The starting design was a 126-residue nanobody directed at an HTH MarR-type domain-containing protein from Beutenbergiaceae, whose sequence here may cover just one domain. All structures were computed, and each substitution was judged by how a prediction model scored the interface, with nothing measured.

Target: MTDSAAADVTAVDPRVPGLVQHDAAAVALVEEQVSVLFQRAKLLWRRAAESVHPDLQPVGYRMLNYLVRRGPTNAGVLADFLDTDRSVVSRQAKVLGGLELITVEPDPADGRGRLLRATEPACVLVERTRASMTQTLFGGSVRSTPTR

Starting nanobody: QVQLVESGGGLVQAGDSLRLSCAASGRTSSRYAMGWFRQALGKEREFVAVIGWFGVTIYYTDSVKGRFTISRDNAKNTVYLQMNSLKPEDTAVYYCARRKRGGGSLGIDASDYAYWGQGTQVTVSS

Predicted structure:
Amino acid sequence: MTDSAAADVTAVDPRVPGLVQHDAAAVALVEEQVSVLFQRAKLLWRRAAESVHPDLQPVGYRMLNYLVRRGPTNAGVLADFLDTDRSVVSRQAKVLGGLELITVEPDPADGRGRLLRATEPACVLVERTRASMTQTLFGGSVRSTPTR
Amino acid sequence: QVQLVESGGGLVQAGDSLRLSCAASGRTSSRYAMGWFRQALGKEREFVAVIGWFGVTIYYTDSVKGRFTISRDNAKNTVYLQMNSLKPEDTAVYYCARRKRGGGSLGIDASDYAYWGQGTQVTVSS
């Protein structure tokens, strides 16, 4: 690893304040926009969970949405995707199972694992909830996406 | 809070039918599994039937299969137990119950249930 040439990463040299100031401003702007997106996402998930069921937590809705969109999934894989503990996934899977929103079965590819699957009622419910929230969040305006 | 009120019990002859009703109050009662339990004199409370939120998944204890039918009407927040071909062994206080949140199944144990009605007596004479 080259120390000085790669050290533009540590561009806090006061002798080049314009460059340091420019980079810091750009990083701060990106961080601010990411923070706004996370805040909106957290509100979305909380509202989605509440509209599905008052006992459902935001992480439970995220699990359900993932299973509806991606199909049956190993509980460990789901925990990794959501960046949360396996114990959280296990507890929320019990809530979802008791509501008939998922089924839990042994994972044939992982002898100690559990395969979680969304039920048909869950698929209908999630699609309704997602459509309602997309309308609320984006105000009904959809921009064209460039090809590719 | 959830309140559950059973009705429809009574004294009948063996072979008769009864229909029990369980009226639930509270907004979330229509979104939980609901169960029927019974307790005969001197015995522990035992599972009879359970119906899921969507009314799709239903379980019965073996001794009532084919004779009892559980159903629900979520618009009325009411769960029913149709009891046909009643036997003296069905004599008990019948309880309606609402499932605890967080269960991994519909629940066949009394400990799986959070709210209970006061019960309705069913007596089947020979």

Residues are numbered sequentially along each chain, without an antibody numbering scheme. The nanobody's CDR1 lay against a target loop, with Thr28 on Pro54 and both Arg31 and Tyr32 on His53. Arg31 also hydrogen-bonded to target Ser51, Val52 and His53. In CDR2, Trp53 and Phe54 covered a hydrophobic patch formed by target Leu99, Leu101, Pro121 and Leu125, and joined Thr57 in hydrogen-bonding to target Glu100. From CDR3, Arg101 made a salt bridge with target Asp55.

Each round altered the parent, meaning the best design up to that point, and was compared with it.

## Round 1: Gly52His

The first substitution put histidine in CDR2, where Gly52 only grazed target Glu100. The variant was inferior by the score and was dropped. The model could not place it confidently, so its contacts are unknown. Glycine has no side chain and fits tight spaces, and an imidazole ring may have crowded the neighboring residues that held the target.

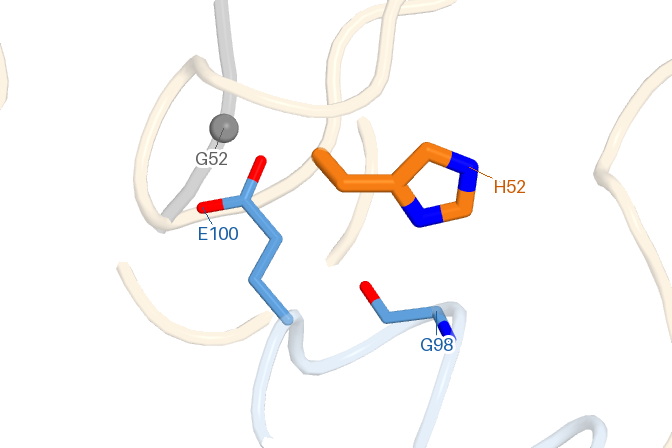
Gly52His is shown near target Gly98 and Glu100, with the old residue in gray, the new side chain in orange and target residues in blue. In every panel, a dashed line is a polar contact in that particular model; the text goes by what most predictions agree on, which may be fewer bonds.

## Round 2: Arg101Gln

The nanobody's Arg101 rested against target Asp55 and paired with its charge. With glutamine there, the design scored as inferior, and the parent was kept. No reliable pose emerged. Glutamine can donate hydrogen bonds but is shorter and neutral, so it probably gave up the salt bridge without offering enough in exchange.

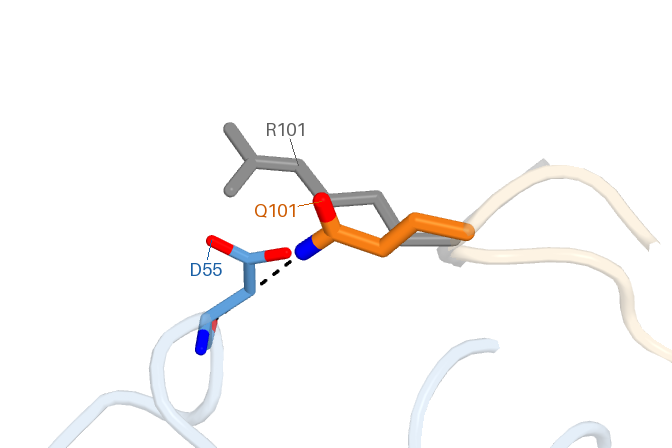
Arg101Gln is shown beside target Asp55.

## Round 3: Tyr32Phe, Arg101His, Gly102Arg and Leu106Glu

Four nanobody positions changed together. Tyr32 had leaned on target His53 and Arg101 had paired with Asp55, while Gly102 and Leu106 merely brushed target Val95 and Gly98, respectively.

By the score, the combination was inferior and was discarded. Its placement was uncertain. Losing the salt bridge may have contributed, as may the two new charges near uncharged target residues, but the effects cannot be separated.

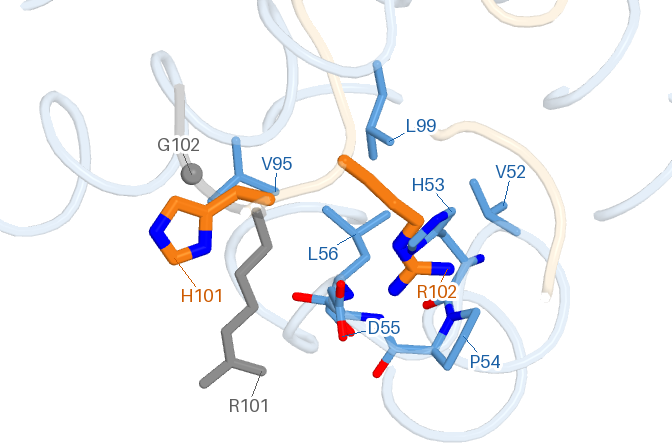
Gly102Arg and Arg101His are shown near target Pro54, Asp55, Val95 and Leu99, with the variant laid onto the parent's pose.

## Round 4: Tyr32Leu

This substitution exchanged the CDR1 ring that lay against target His53 for a branched aliphatic side chain. The result was inferior by the score, leaving the parent in place. The model found no convincing arrangement for the complex. Leucine is hydrophobic but lacks tyrosine's flat face, reach and hydroxyl, any of which could have mattered beside the histidine.

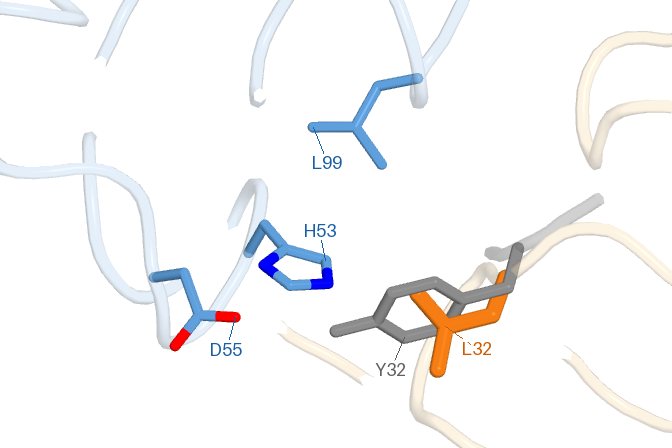
Tyr32Leu is shown with target His53, Asp55 and Leu99.

## Round 5: Trp53Ser

The nanobody's Trp53 covered target Leu99, Leu101 and Leu125, and its backbone hydrogen-bonded to Glu100. Serine proved inferior by the score and was not retained. This variant also lacked a dependable pose. Serine could in principle keep the backbone bond, so the likelier cost was the broad indole surface that had buried those leucines.

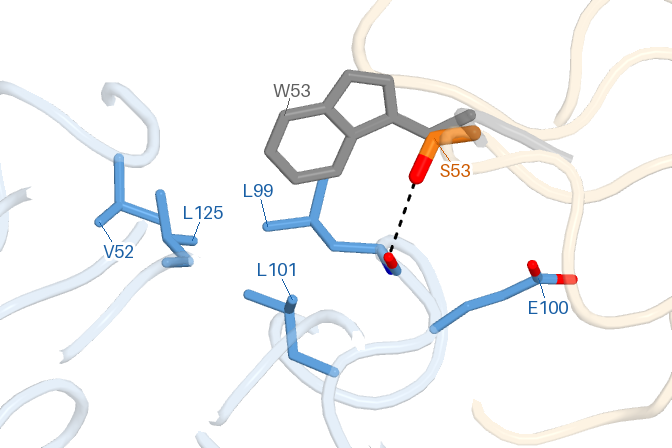
Trp53Ser is shown among target Val52, Leu99, Glu100, Leu101 and Leu125.

## Round 6: Arg31Glu, Tyr32Phe, Arg101Ser and Gly103Tyr

In the parent, Arg31 bonded to the target backbone at Ser51 and Val52 and, like Tyr32, touched His53. Arg101 paired with target Asp55, and Gly103 skimmed the helix bearing target Lys94, Val95 and Gly98.

The score marked this set as inferior, and it was abandoned. With no trustworthy pose, the cause remains open. Glutamate cannot replace arginine as a donor to backbone carbonyls, and serine cannot form a salt bridge, but no single substitution can be blamed.

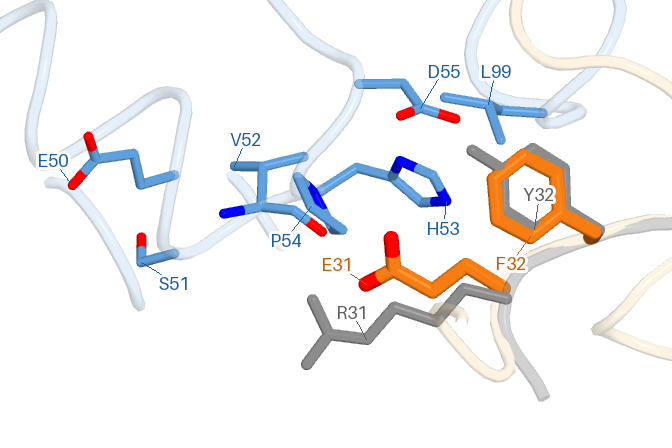
Arg31Glu and Tyr32Phe are shown along target Glu50 to Asp55 and near Leu99, with the variant superimposed on the parent's pose.

## Round 7: Thr28Tyr, Arg31Tyr, Gly102Leu and Gly104Ser

Thr28 sat on target Pro54, and Arg31 held the stretch from Ser51 to His53. In CDR3, Gly102 had faint contact with target Val95, and Gly104 with Lys94 and Gly98.

This variant was inferior to the parent by the score and went no further. The model was unsure where it sat. Two new rings could have disturbed CDR1, or replacing two glycines could have restricted CDR3.

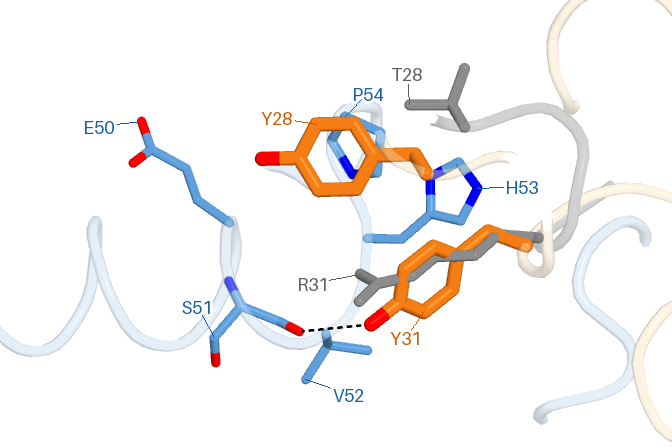
Arg31Tyr and Thr28Tyr are shown beside target Glu50, Ser51, Val52, His53 and Pro54.

## Round 8: Thr28Val

Valine has nearly the shape of the nanobody threonine that touched target Pro54, with a methyl in place of the hydroxyl. It scored as inferior, so threonine stayed. No firm pose was available, and the old contact does not explain the result. A polar group may simply suit this edge of the interface.

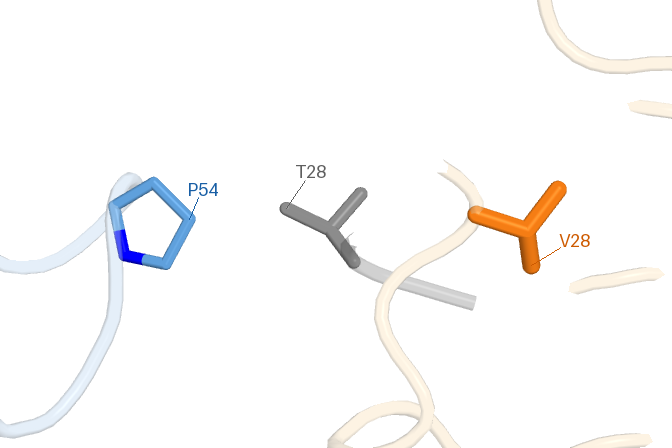
Thr28Val is shown near target Pro54, with the variant placed in the parent's pose.

## Round 9: Gly55Ser

Gly55 in CDR2 had only marginal contact with target Glu100. The serine variant was superior by the score and became the parent. Serine touched Glu100 just as lightly, so the contacts do not account for the gain. A small side chain may have steadied the CDR2 turn.

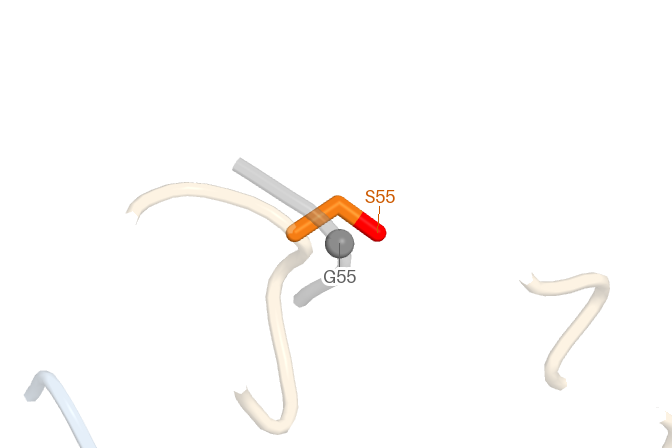
Gly55Ser is shown with no target residue close enough to be drawn.

## Round 10: Phe54Trp

In the new parent, Phe54 nestled against target Leu101, Pro121 and Leu125, with a backbone hydrogen bond to Glu100. Tryptophan was far inferior by the score and was rejected. The model could no longer settle on a pose. The space that fitted a phenyl ring may have been too tight for an indole, which could also have displaced the backbone bond.

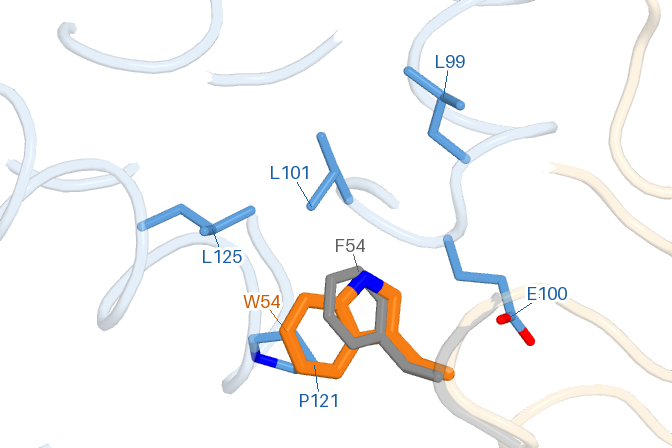
Phe54Trp is shown among target Leu99, Glu100, Leu101, Pro121 and Leu125.

## Round 11: Val56Leu

The nanobody's Val56 lay against target Glu100 and bonded to it through the backbone. Leucine came out superior by the score and was carried forward alongside Ser55. It kept both interactions and also reached target Thr119 and Pro121. The extra carbon probably let it cover nonpolar surface beyond valine's reach while leaving the backbone in position.

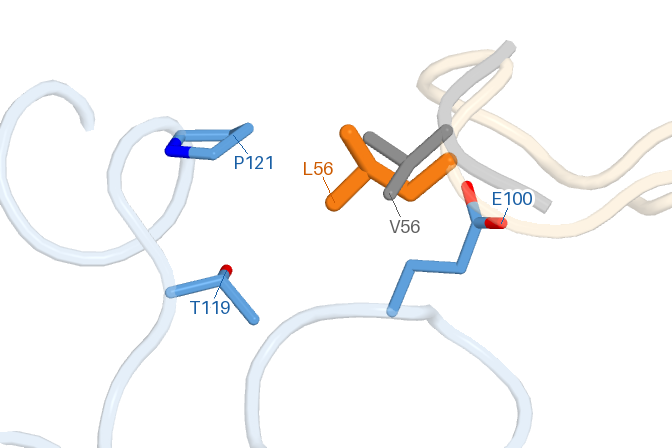
Val56Leu is shown with target Glu100, Thr119 and Pro121.

## Round 12: Thr28Asn, Ser55Gly, Arg101Tyr and Gly103Ala

By now the nanobody's Thr28 had no consistent target contact, and Ser55 made a backbone hydrogen bond to target Glu100. Arg101 still paired with target Asp55, while Gly103 grazed Lys94 and Gly98.

Together the four substitutions were superior by the score, and all entered the parent. Asn28 touched target Pro54 and hydrogen-bonded to Asp55. Tyr101 bonded to the backbone of Asp55 and lay against both that residue and Val95. The restored Gly55 kept the backbone bond, and Ala103 remained peripheral.

Other nanobody contacts shifted too. Arg27 gained a salt bridge with target Asp55, and Tyr32 reached Leu99. Arg31 moved onto target Pro54, giving up its packing on His53 and its bonds to Ser51 and Val52. The richer network around Asp55 plausibly helped, though this round alone cannot apportion the credit.

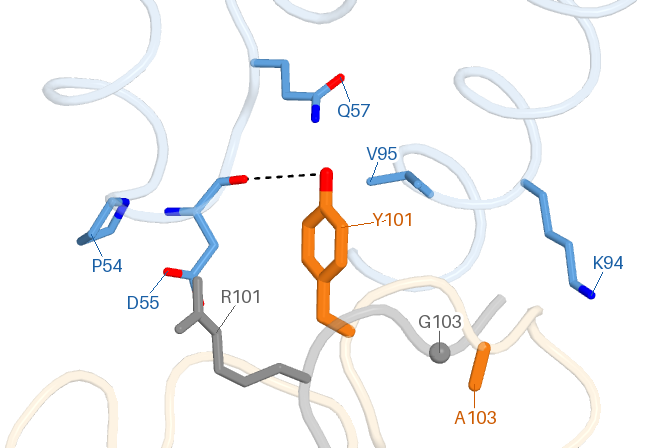
Arg101Tyr and Gly103Ala are shown with target Pro54, Asp55, Gln57, Lys94 and Val95.

## Round 13: Gly102Arg

Gly102 in CDR3 lightly touched target Lys94 and Val95. Arginine here was inferior by the score and was not adopted. It found no lasting partner. Tyr101 gained contact with target Leu99 and Arg31 regained its bond to Val52, but Arg27 and Asn28 lost their bonds to target Asp55, and Arg31 left Pro54. The long, charged side chain may have shifted the fit while contributing nothing itself.

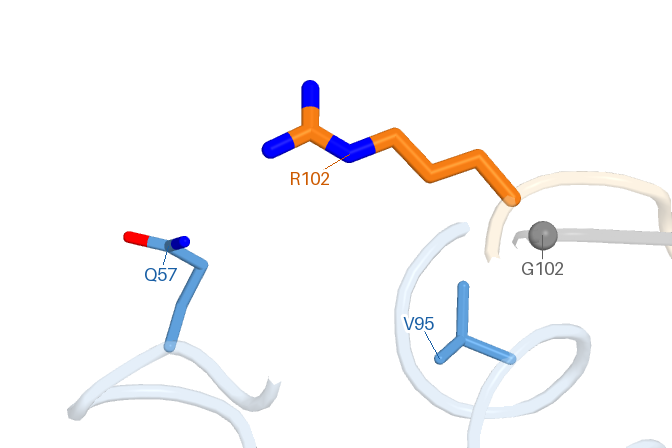
Gly102Arg is shown near target Gln57 and Val95.

## Round 14: Tyr101Arg

This reversion removed the nanobody tyrosine that bridged target Asp55 and Val95 and bonded to the Asp55 backbone. The score rated it inferior, so Tyr101 remained.

Arginine restored its salt bridge, and Tyr32 came to rest on target Asp55. However, the Val95 contact disappeared, as did the bonds from Arg27 and Asn28 to Asp55. This isolates tyrosine as the better choice in this parent, probably because it spanned two parts of the target while leaving the carboxylate available to CDR1.

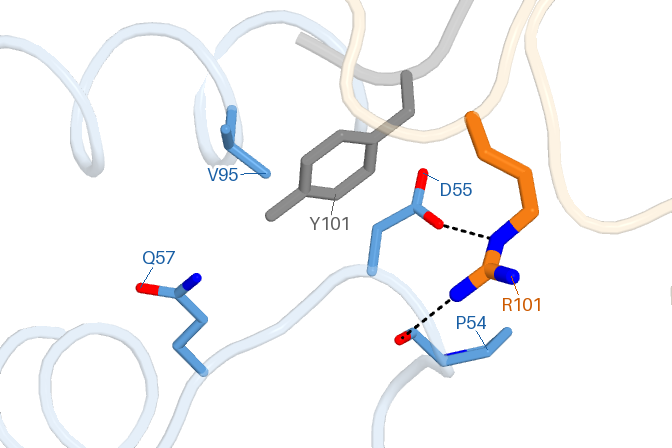
Tyr101Arg is shown with target Pro54, Asp55, Gln57 and Val95.

## Round 15: Gly55Ser, Leu56Tyr, Thr57Asn and Tyr101Arg

The nanobody's Gly55, Leu56 and Thr57 all hydrogen-bonded to target Glu100, and Leu56 also covered Thr119 and Pro121. Tyr101 lay across target Asp55 and Val95.

The variant was far inferior by the score, and the parent stood. The three new CDR2 residues kept the same contacts, and Arg101 paired with target Asp55. Arg27 and Asn28 again lost their bonds to Asp55, while Arg31 returned from Pro54 to its original partners. The reversion at 101 likely contributed, given round 14, but the contacts do not clearly explain the larger drop.

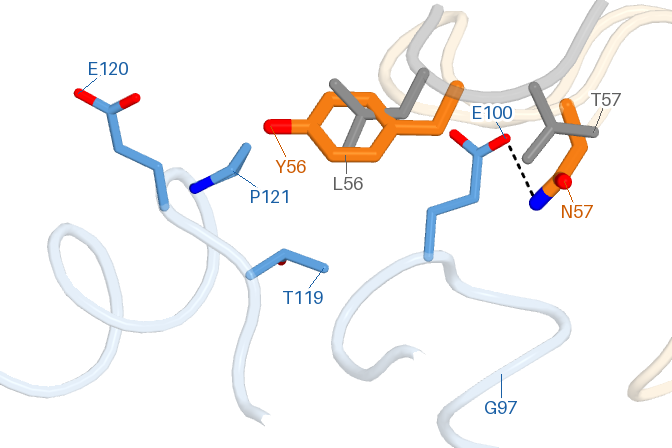
Leu56Tyr and Thr57Asn are shown near target Gly97, Glu100, Thr119, Glu120 and Pro121.

## Round 16: Gly55Leu

The nanobody's Gly55 engaged target Glu100 through a backbone hydrogen bond. Leucine was far inferior by the score and was set aside. The prediction gave no credible pose. Since glycine and serine had both been accommodated, leucine's bulk probably strained the turn or obstructed its approach to Glu100.

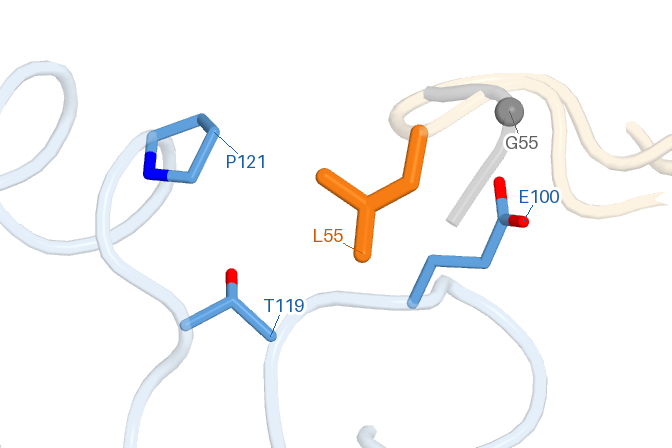
Gly55Leu is shown with target Glu100, Thr119 and Pro121.

## The resulting design

The best design was the one from round 12, carrying Thr28Asn, Val56Leu, Arg101Tyr and Gly103Ala, with position 55 back at glycine. It was far superior to the start by the score, and its interface was predicted with confidence.

Final nanobody: QVQLVESGGGLVQAGDSLRLSCAASGRNSSRYAMGWFRQALGKEREFVAVIGWFGLTIYYTDSVKGRFTISRDNAKNTVYLQMNSLKPEDTAVYYCARRKYGAGSLGIDASDYAYWGQGTQVTVSS

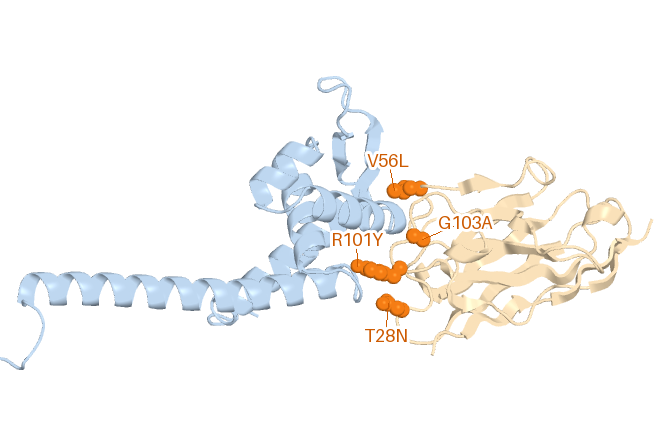
The whole final complex is shown with the target in pale blue, the nanobody in pale orange and the side chains that differ from the start as orange spheres.

## What this target wants from a binder

The predictions favor a CDR2 that hydrogen-bonds to target Glu100 through the backbone of positions 53 to 57, with closely fitted hydrophobic side chains around it. Trp53 covered target His53, Leu99 and Leu125, Phe54 met Pro121 and Leu125, and Leu56 extended to Thr119 and Pro121. Nanobody positions 52 and 55 appear to need small residues: glycine at 52, and glycine or serine at 55.

Around target Asp55, the predictions favor several partners, with Arg27 supplying charge and Asn28 and Tyr32 supplying hydrogen bonds, while Arg31 holds neighboring His53 and Pro54. In that setting, nanobody position 101 is better served by a tyrosine reaching target Val95 than by an arginine making its own salt bridge.

The modelled results argue against shrinking Trp53, enlarging Phe54, replacing Tyr32 with leucine or Thr28 with valine, and putting bulky side chains at nanobody positions 52, 55 or 102.